Designing a minibinder against Pseudomonas RraA

Proline, with its rigid, water-shy ring, recurs across this site on RraA, a regulator of ribonuclease E from an unclassified Pseudomonas. We followed an 82-residue minibinder as a script swapped its side chains. Every structure and every effect on binding described here was predicted by computer, with nothing measured at the bench.

The target sequence: MNTPTADLCDAHDAGQGQGELMILPGEWRWFGQERSFSGPVSTVETGGSNYHIRQALAEPGAGRVLLIDAQGDQRACIGENLALLARRNGWAGVVVRGNLRDAAQLKDISLGVVALGTWPARTENNEGGRRDVPVLLENRPILPGDVVCADEDGVLILRHR

The starting binder: MSEEEERIKRLKELLEKLKEQAKEEGVSLKEALKNLTIMKFDDDGKPMYVIALKTKDGYDDVEVPEETGKKLKKEVEEILKQ

Here is the predicted structure of the unmutated complex.
Amino acid sequence: MNTPTADLCDAHDAGQGQGELMILPGEWRWFGQERSFSGPVSTVETGGSNYHIRQALAEPGAGRVLLIDAQGDQRACIGENLALLARRNGWAGVVVRGNLRDAAQLKDISLGVVALGTWPARTENNEGGRRDVPVLLENRPILPGDVVCADEDGVLILRHR
Amino acid sequence: MSEEEERIKRLKELLEKLKEQAKEEGVSLKEALKNLTIMKFDDDGKPMYVIALKTKDGYDDVEVPEETGKKLKKEVEEILKQ
């Protein structure tokens, strides 16, 4: 069982947490079966393409969470097939700062999937974007290896210093 | 020691680690600097920089004041142009 994000915030406010805690802002919507998930983050900036998402999710996830910055692209960067790939390869979840599709199918997948919204058309699939780099989300730097903790109350980024 | 002094000390340690990595890998400083990310951000209205070094174990980082980050970024850009 994952520690609730609210409890993590309370512990941090009381000076009991290690390192930094950041709340990643957004009206997060839940699409996968798992309504709570956590793990070390790997990052993708899409650059208008799902290329690096596909490359990352094809690797053994080892309980990692893929954090995807769609960089303002309205098009869906992940759908059913990539979510099934993530589950099959042992990823704990996917956090999409952007849109996804196949929402009806995603509800049956045992995976943590949060996103800001949906769009029926997908991104490009040719090479584009970059992965495993520091990203800036809402003026908050996120580094590969930070820990995501997510539940229905929100998405936290934890960094041990 | 002040917070700023501690951040500067930690930055120096990070840069020494970069140099050690370059030596261990047998690459030039220019090549090793590709593992260093210098990113400006806004810490609740206060401009700051995060300096992040990719290592074999993940990333090490330090956040530094704007003046320090701008100076480092300029120095790195000059090296990369050579």

The target offered three prolines, P134, P141 and P144, along with L143 and two arginines, R159 and R161. The binder met them with three strands. On the first, T37 touched P134, M39 lay over P134, V135 and L136, and F41 rested on P141. On the second, V50 also touched P141. On the third, Y59 covered P134 and P144 and hydrogen-bonded to the backbone of D132, while D61 paired with R161 and E63 with both arginines. Each variant was built from, and compared with, the best design so far, which we'll call the reference.

1. We began with F41Y and V50F, and the variant scored far above the starting design. At binder position 41, either ring rested on the target's P141. At position 50, valine had touched only P141, whereas phenylalanine also reached L143 and R159. The binder's M39 gained P141, and Y59 gained L143. The larger ring plausibly filled out a hydrophobic patch, though the two swaps were not tested apart. Both entered the reference.

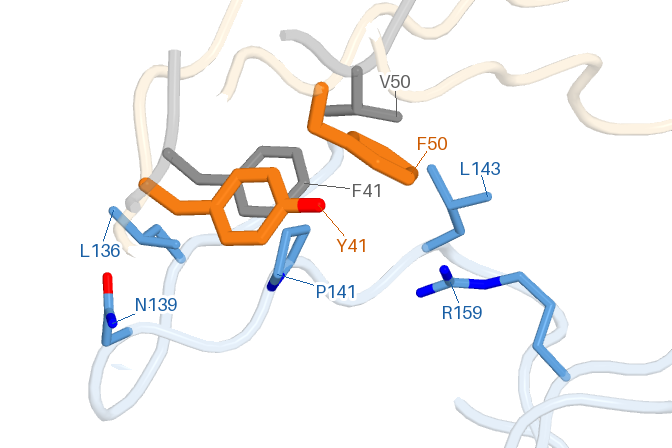
F41Y and V50F near target L136, N139, P141, L143 and R159, with old side chains gray, new ones orange and target residues blue. Dashes in these pictures mark polar contacts in a single prediction; the description keeps to bonds found in a majority of the models.

2. With F50M and A52I, the design underperformed badly in silico. Methionine kept P141 but let go of L143 and R159, and the binder's E63 lost its salt bridge to R161. Next door on the second strand, isoleucine settled against P134 and L143, which alanine had only grazed. That extra bulk apparently could not replace the ring, and the reference stood.

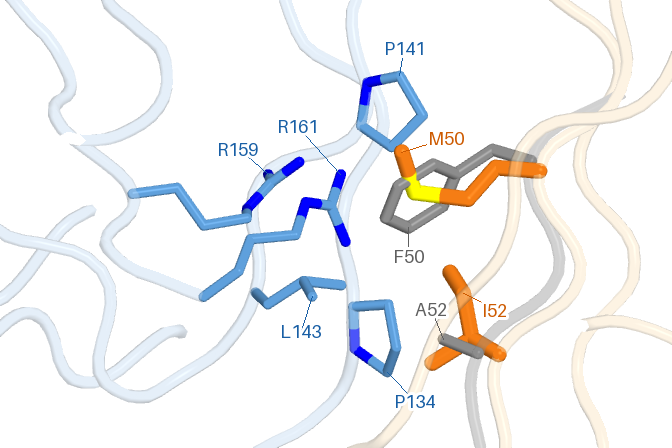
F50M and A52I beside target P134, P141, L143, R159 and R161.

3. The next variant, D61H with L80E, ranked better. Aspartate had touched the target's L143 and formed a salt bridge with R161. Histidine kept L143, added R159 and hydrogen-bonded to R161, as suits a ring that is both flat and polar. Position 80, on the third helix, made no lasting target contact either way, so histidine was the likelier cause. Both swaps were carried forward.

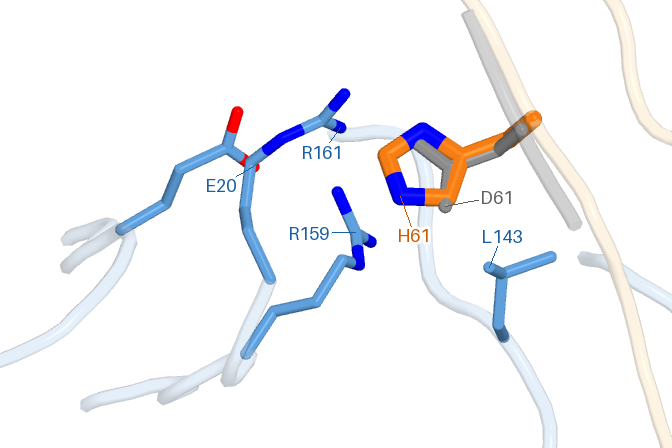
D61H with target E20, L143, R159 and R161.

4. D42V and F50E together scored below the reference. The binder's position 42 kept its hydrogen bond to N139, which ran through the backbone and so survived a new side chain. Glutamate at 50 held P141 and formed a salt bridge with R159, as did E63, but its contact with L143 was gone. Charge pairing seemed a poor trade for nonpolar coverage, and neither swap was kept.

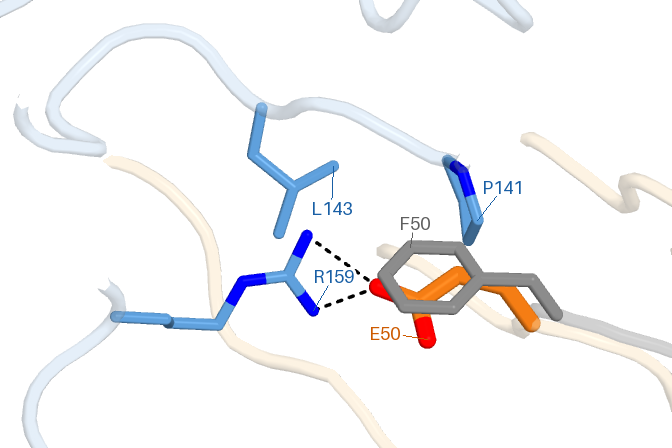
F50E facing target P141, L143 and R159.

5. A variant combining T37K, D42N, F50N and E63L ranked far worse. The model could not place it reliably, so there were no new contacts to read. It had replaced the threonine on the target's P134 and put a small polar amide where the ring had spanned P141, L143 and R159. Either might have hurt, but four swaps left the cause open. The reference was unchanged.

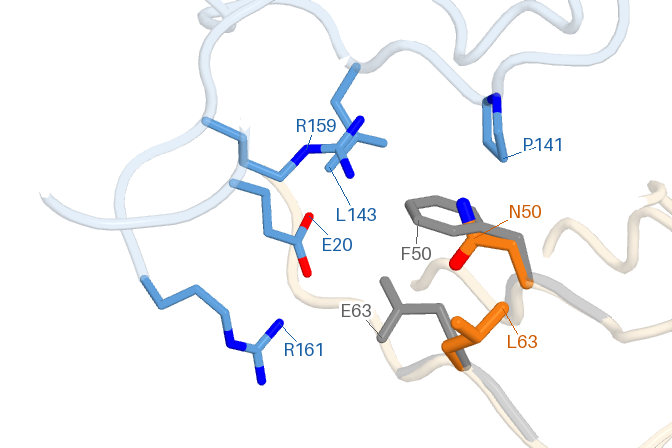
F50N and E63L, laid onto the earlier design's pose, with target E20, P141, L143, R159 and R161.

6. Y41K and F50I left the design far below the reference. Lysine touched the target's N139 instead of P141, and isoleucine reached P141 alone. The binder's M39 also slipped off P141, and H61 off L143. Removing both rings appeared to loosen their neighbors too, and the variant was set aside.

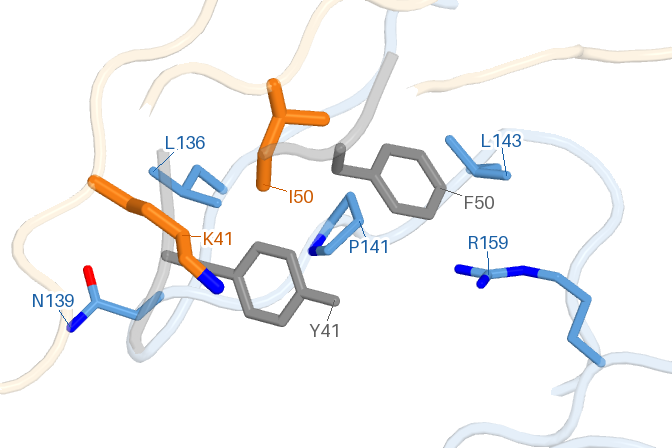
F50I and Y41K near target L136, N139, P141, L143 and R159.

7. Then came F50W with Y59L, which underperformed by a wide margin in silico and was dropped. No dependable binding arrangement emerged. Tryptophan may have been too bulky for phenylalanine's place, or leucine may have failed to cover the target's P134, L143 and P144 as tyrosine had. The prediction could not separate these possibilities.

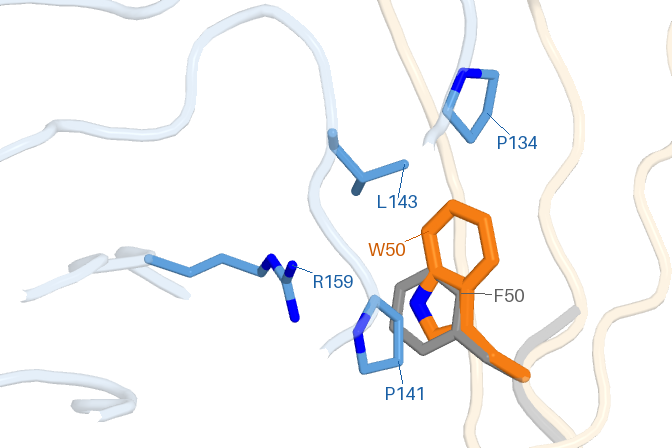
F50W, laid onto the earlier design's pose, with target P134, P141, L143 and R159.

8. Pairing F50L with Y59F gave a variant that ranked worse. Leucine retained P141 and L143 but fell short of R159, which now paired with the binder's E63. Phenylalanine at 59 stayed on P134 and P144, but lost L143 and, lacking a hydroxyl, the hydrogen bond to D132. Both positions gave something up, so neither could take the blame alone. The reference held.

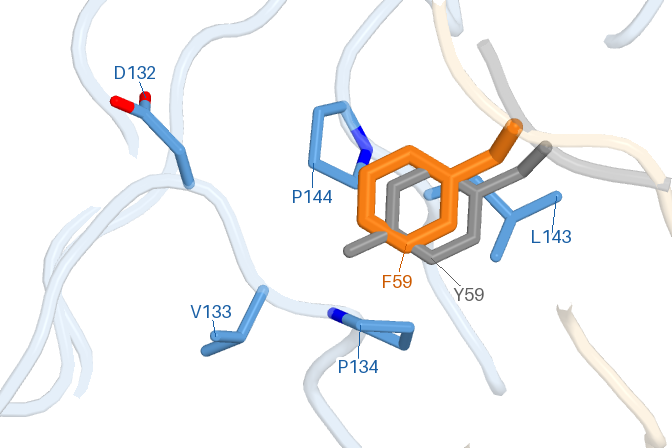
Y59F beside target D132, V133, P134, L143 and P144.

9. R10K with F50L scored far below the reference and was not kept. On the binder's first helix, R10 had sat near the like-charged R161 of the target, while lysine made no regular contact. Leucine again missed R159, E63 again paired with it, and Y59 lost L143. The missing ring was a shared suspect, but the contacts did not explain why this drop exceeded the previous one.

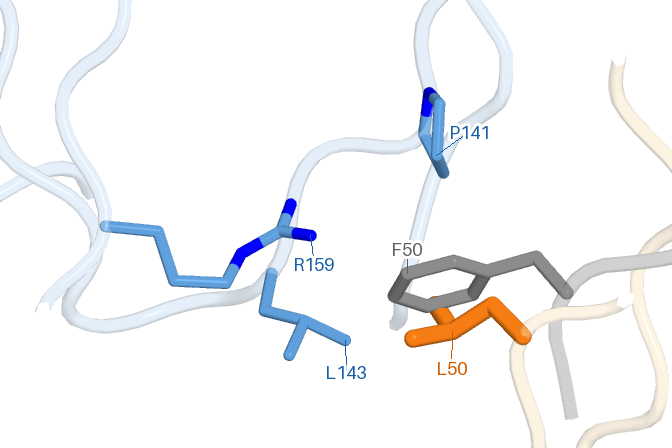
F50L against target P141, L143 and R159.

10. A variant carrying K40V, D43E, Y59F and E63S outperformed the reference in silico. On the first strand, position 40 still only brushed L136 and position 43 stayed clear of the target, while Y41 gained N139. F59 gave up the hydrogen bond to D132 but, with F50 present, kept P134, L143 and P144. Serine at 63 removed a negative charge near the target's E20, possibly easing repulsion. No swap could be credited alone, and all four joined the reference.

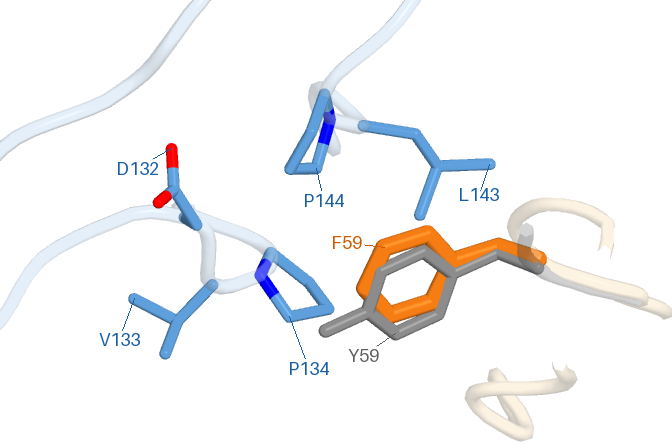
Y59F with target D132, V133, P134, L143 and P144.

11. F50L, A52Y, F59G and H61E together ranked far worse. Tyrosine at 52 took up P134 and P144, while glycine at 59 no longer engaged the target. Leucine at 50 touched P134 and P141 but lost L143 and R159, and glutamate at 61 kept only L143. The binder's Y41 left N139, although K54 gained a salt bridge to D132. One new ring seemingly could not stand in for three, so the reference remained.

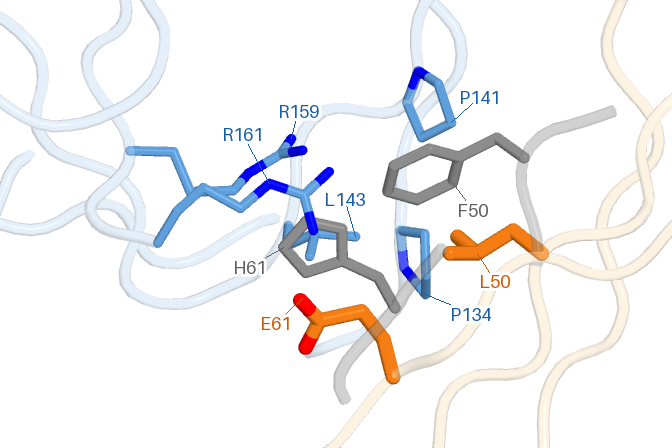
F50L and H61E near target P134, P141, L143, R159 and R161.

12. With F50V and H61V, the variant fell far below the reference and was discarded. Its position on the target was too uncertain to interpret. Both original rings had lain against the target's L143 and R159, and short, branched valines probably could not reach as far.

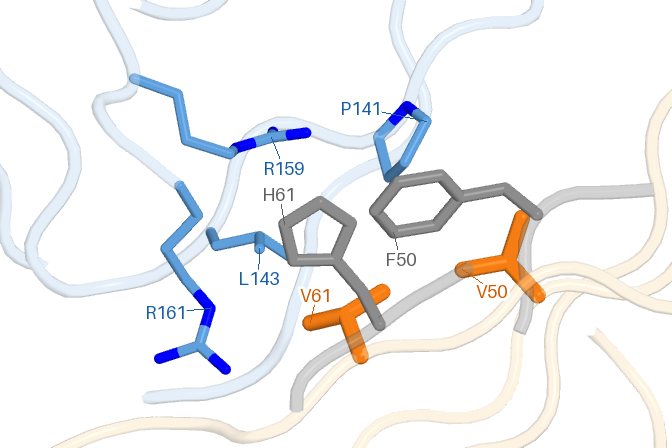
H61V and F50V with target P141, L143, R159 and R161.

13. The set T37W, D42L, F50I and H61W also ranked far worse, again without a trustworthy placement. Large tryptophans replaced the threonine on the target's P134 and the histidine on L143 and R159, while position 50 lost its ring. Crowding or lost coverage might have been responsible, and nothing was carried forward.

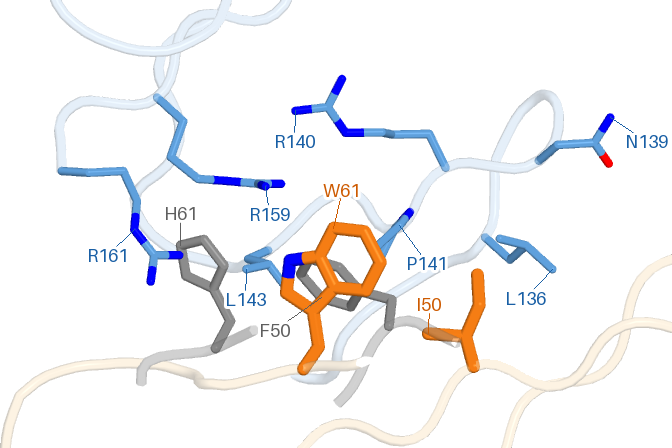
H61W and F50I among target L136, N139, R140, P141, L143, R159 and R161.

14. D42N with F50L underperformed in silico. Asparagine preserved the backbone hydrogen bond to the target's N139. Leucine, however, touched only P141, and the binder's F59 lost L143. With position 42 behaving as before, this pointed fairly directly to the missing ring at 50. We stayed with the reference.

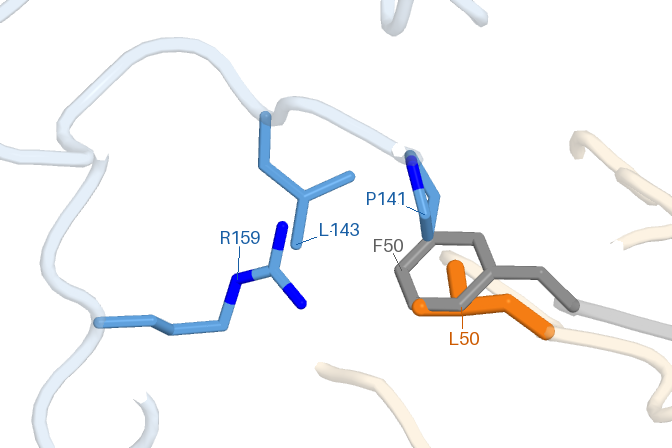
F50L beside target P141, L143 and R159.

15. V40K, Y41F, F50V and F59Y returned four positions to their starting residues, and the variant scored far below the reference. Position 40 still grazed L136, but F41 lost N139 and V50 held only P141. Y59 regained its hydrogen bond to D132 while losing L143. The binder's A52 picked up L143, and H61 bonded to the backbone of the target's H160. These gains apparently did not offset the thinner packing, and the reference stood.

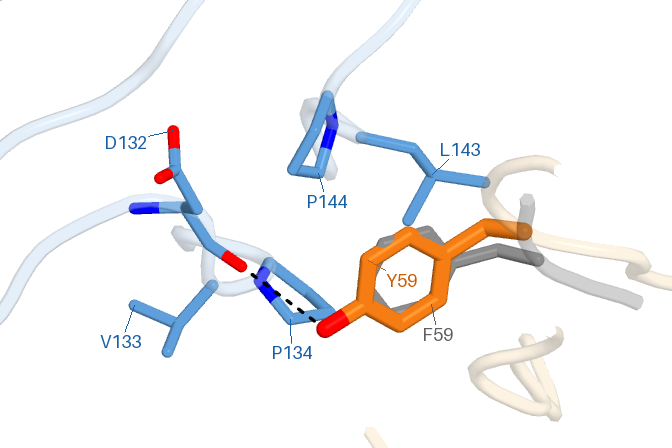
F59Y with target D132, V133, P134, L143 and P144.

16. Y41F and F50Y, which moved a hydroxyl from one ring to the other, ranked far worse. F41 kept the target's P141 but lost N139. Y50 kept P141 and L143 and hydrogen-bonded to R159 instead of lying against it, while the binder's A52 gained P134. Such modest changes did not readily explain so large a drop, though hydroxyl placement may have mattered. Neither swap was adopted.

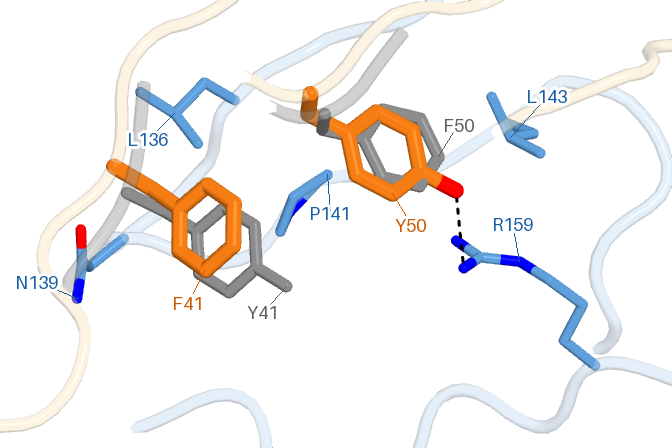
F50Y and Y41F near target L136, N139, P141, L143 and R159.

17. Y41W with F50Y scored far below the reference, and the model found no convincing way to seat it. Both rings that had shared the target's P141 were now larger, so crowding was a possible, unconfirmed cause. The reference was retained.

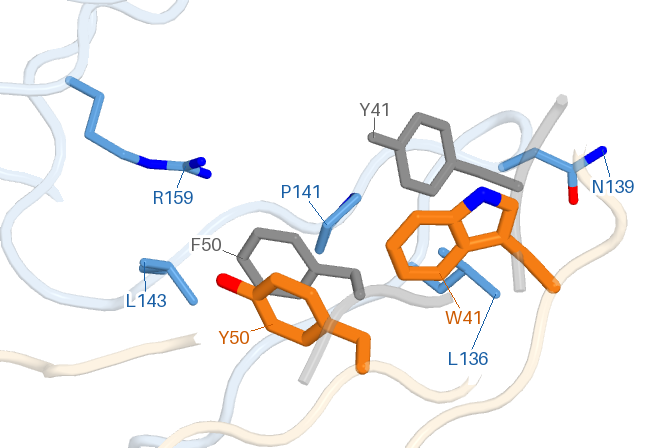
F50Y and Y41W with target L136, N139, P141, L143 and R159.

The best design overall was variant 10, which ranked far better than the start and had a confidently predicted interface. It carried K40V, F41Y, D43E, V50F, Y59F, D61H, E63S and L80E.

Its sequence: MSEEEERIKRLKELLEKLKEQAKEEGVSLKEALKNLTIMVYDEDGKPMYFIALKTKDGFDHVSVPEETGKKLKKEVEEIEKQ

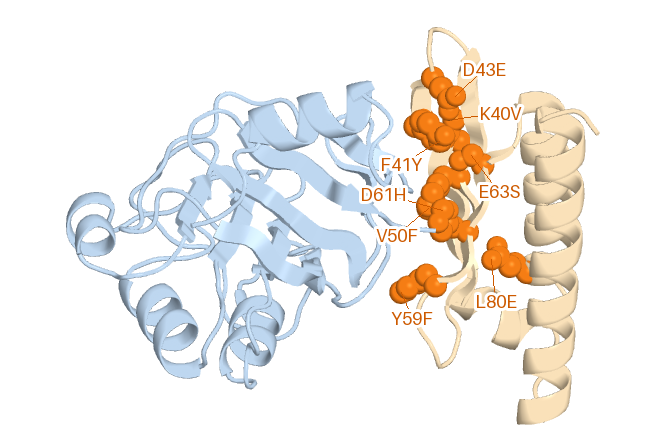
The final complex, with the target pale blue, the binder pale orange and side chains that differ from the start as orange spheres.

So what did this target want? The predictions favored a row of rings over its prolines and L143. The strongest case was for phenylalanine at binder position 50, spanning the target's P141, L143 and R159. Every variant that replaced it ranked worse, although each also carried other swaps. Around it, the predictions favored tyrosine at 41 against N139 and P141, histidine at 61 against L143 and R159, and an aromatic ring at 59 over P134, L143 and P144, where the hydroxyl appeared dispensable. The binder's T37 and M39 completed the cover of P134, with M39 extending to V135, L136 and P141, and position 42 supplied a backbone hydrogen bond to N139.

The predictions disfavored variants that traded these rings for aliphatic or charged side chains, or enlarged them to tryptophan, and even tyrosine at 50 appeared only in poorly ranked designs. Salt bridges to the target's arginines did not make up for lost packing. What the models preferred was close, continuous coverage by rings of moderate size.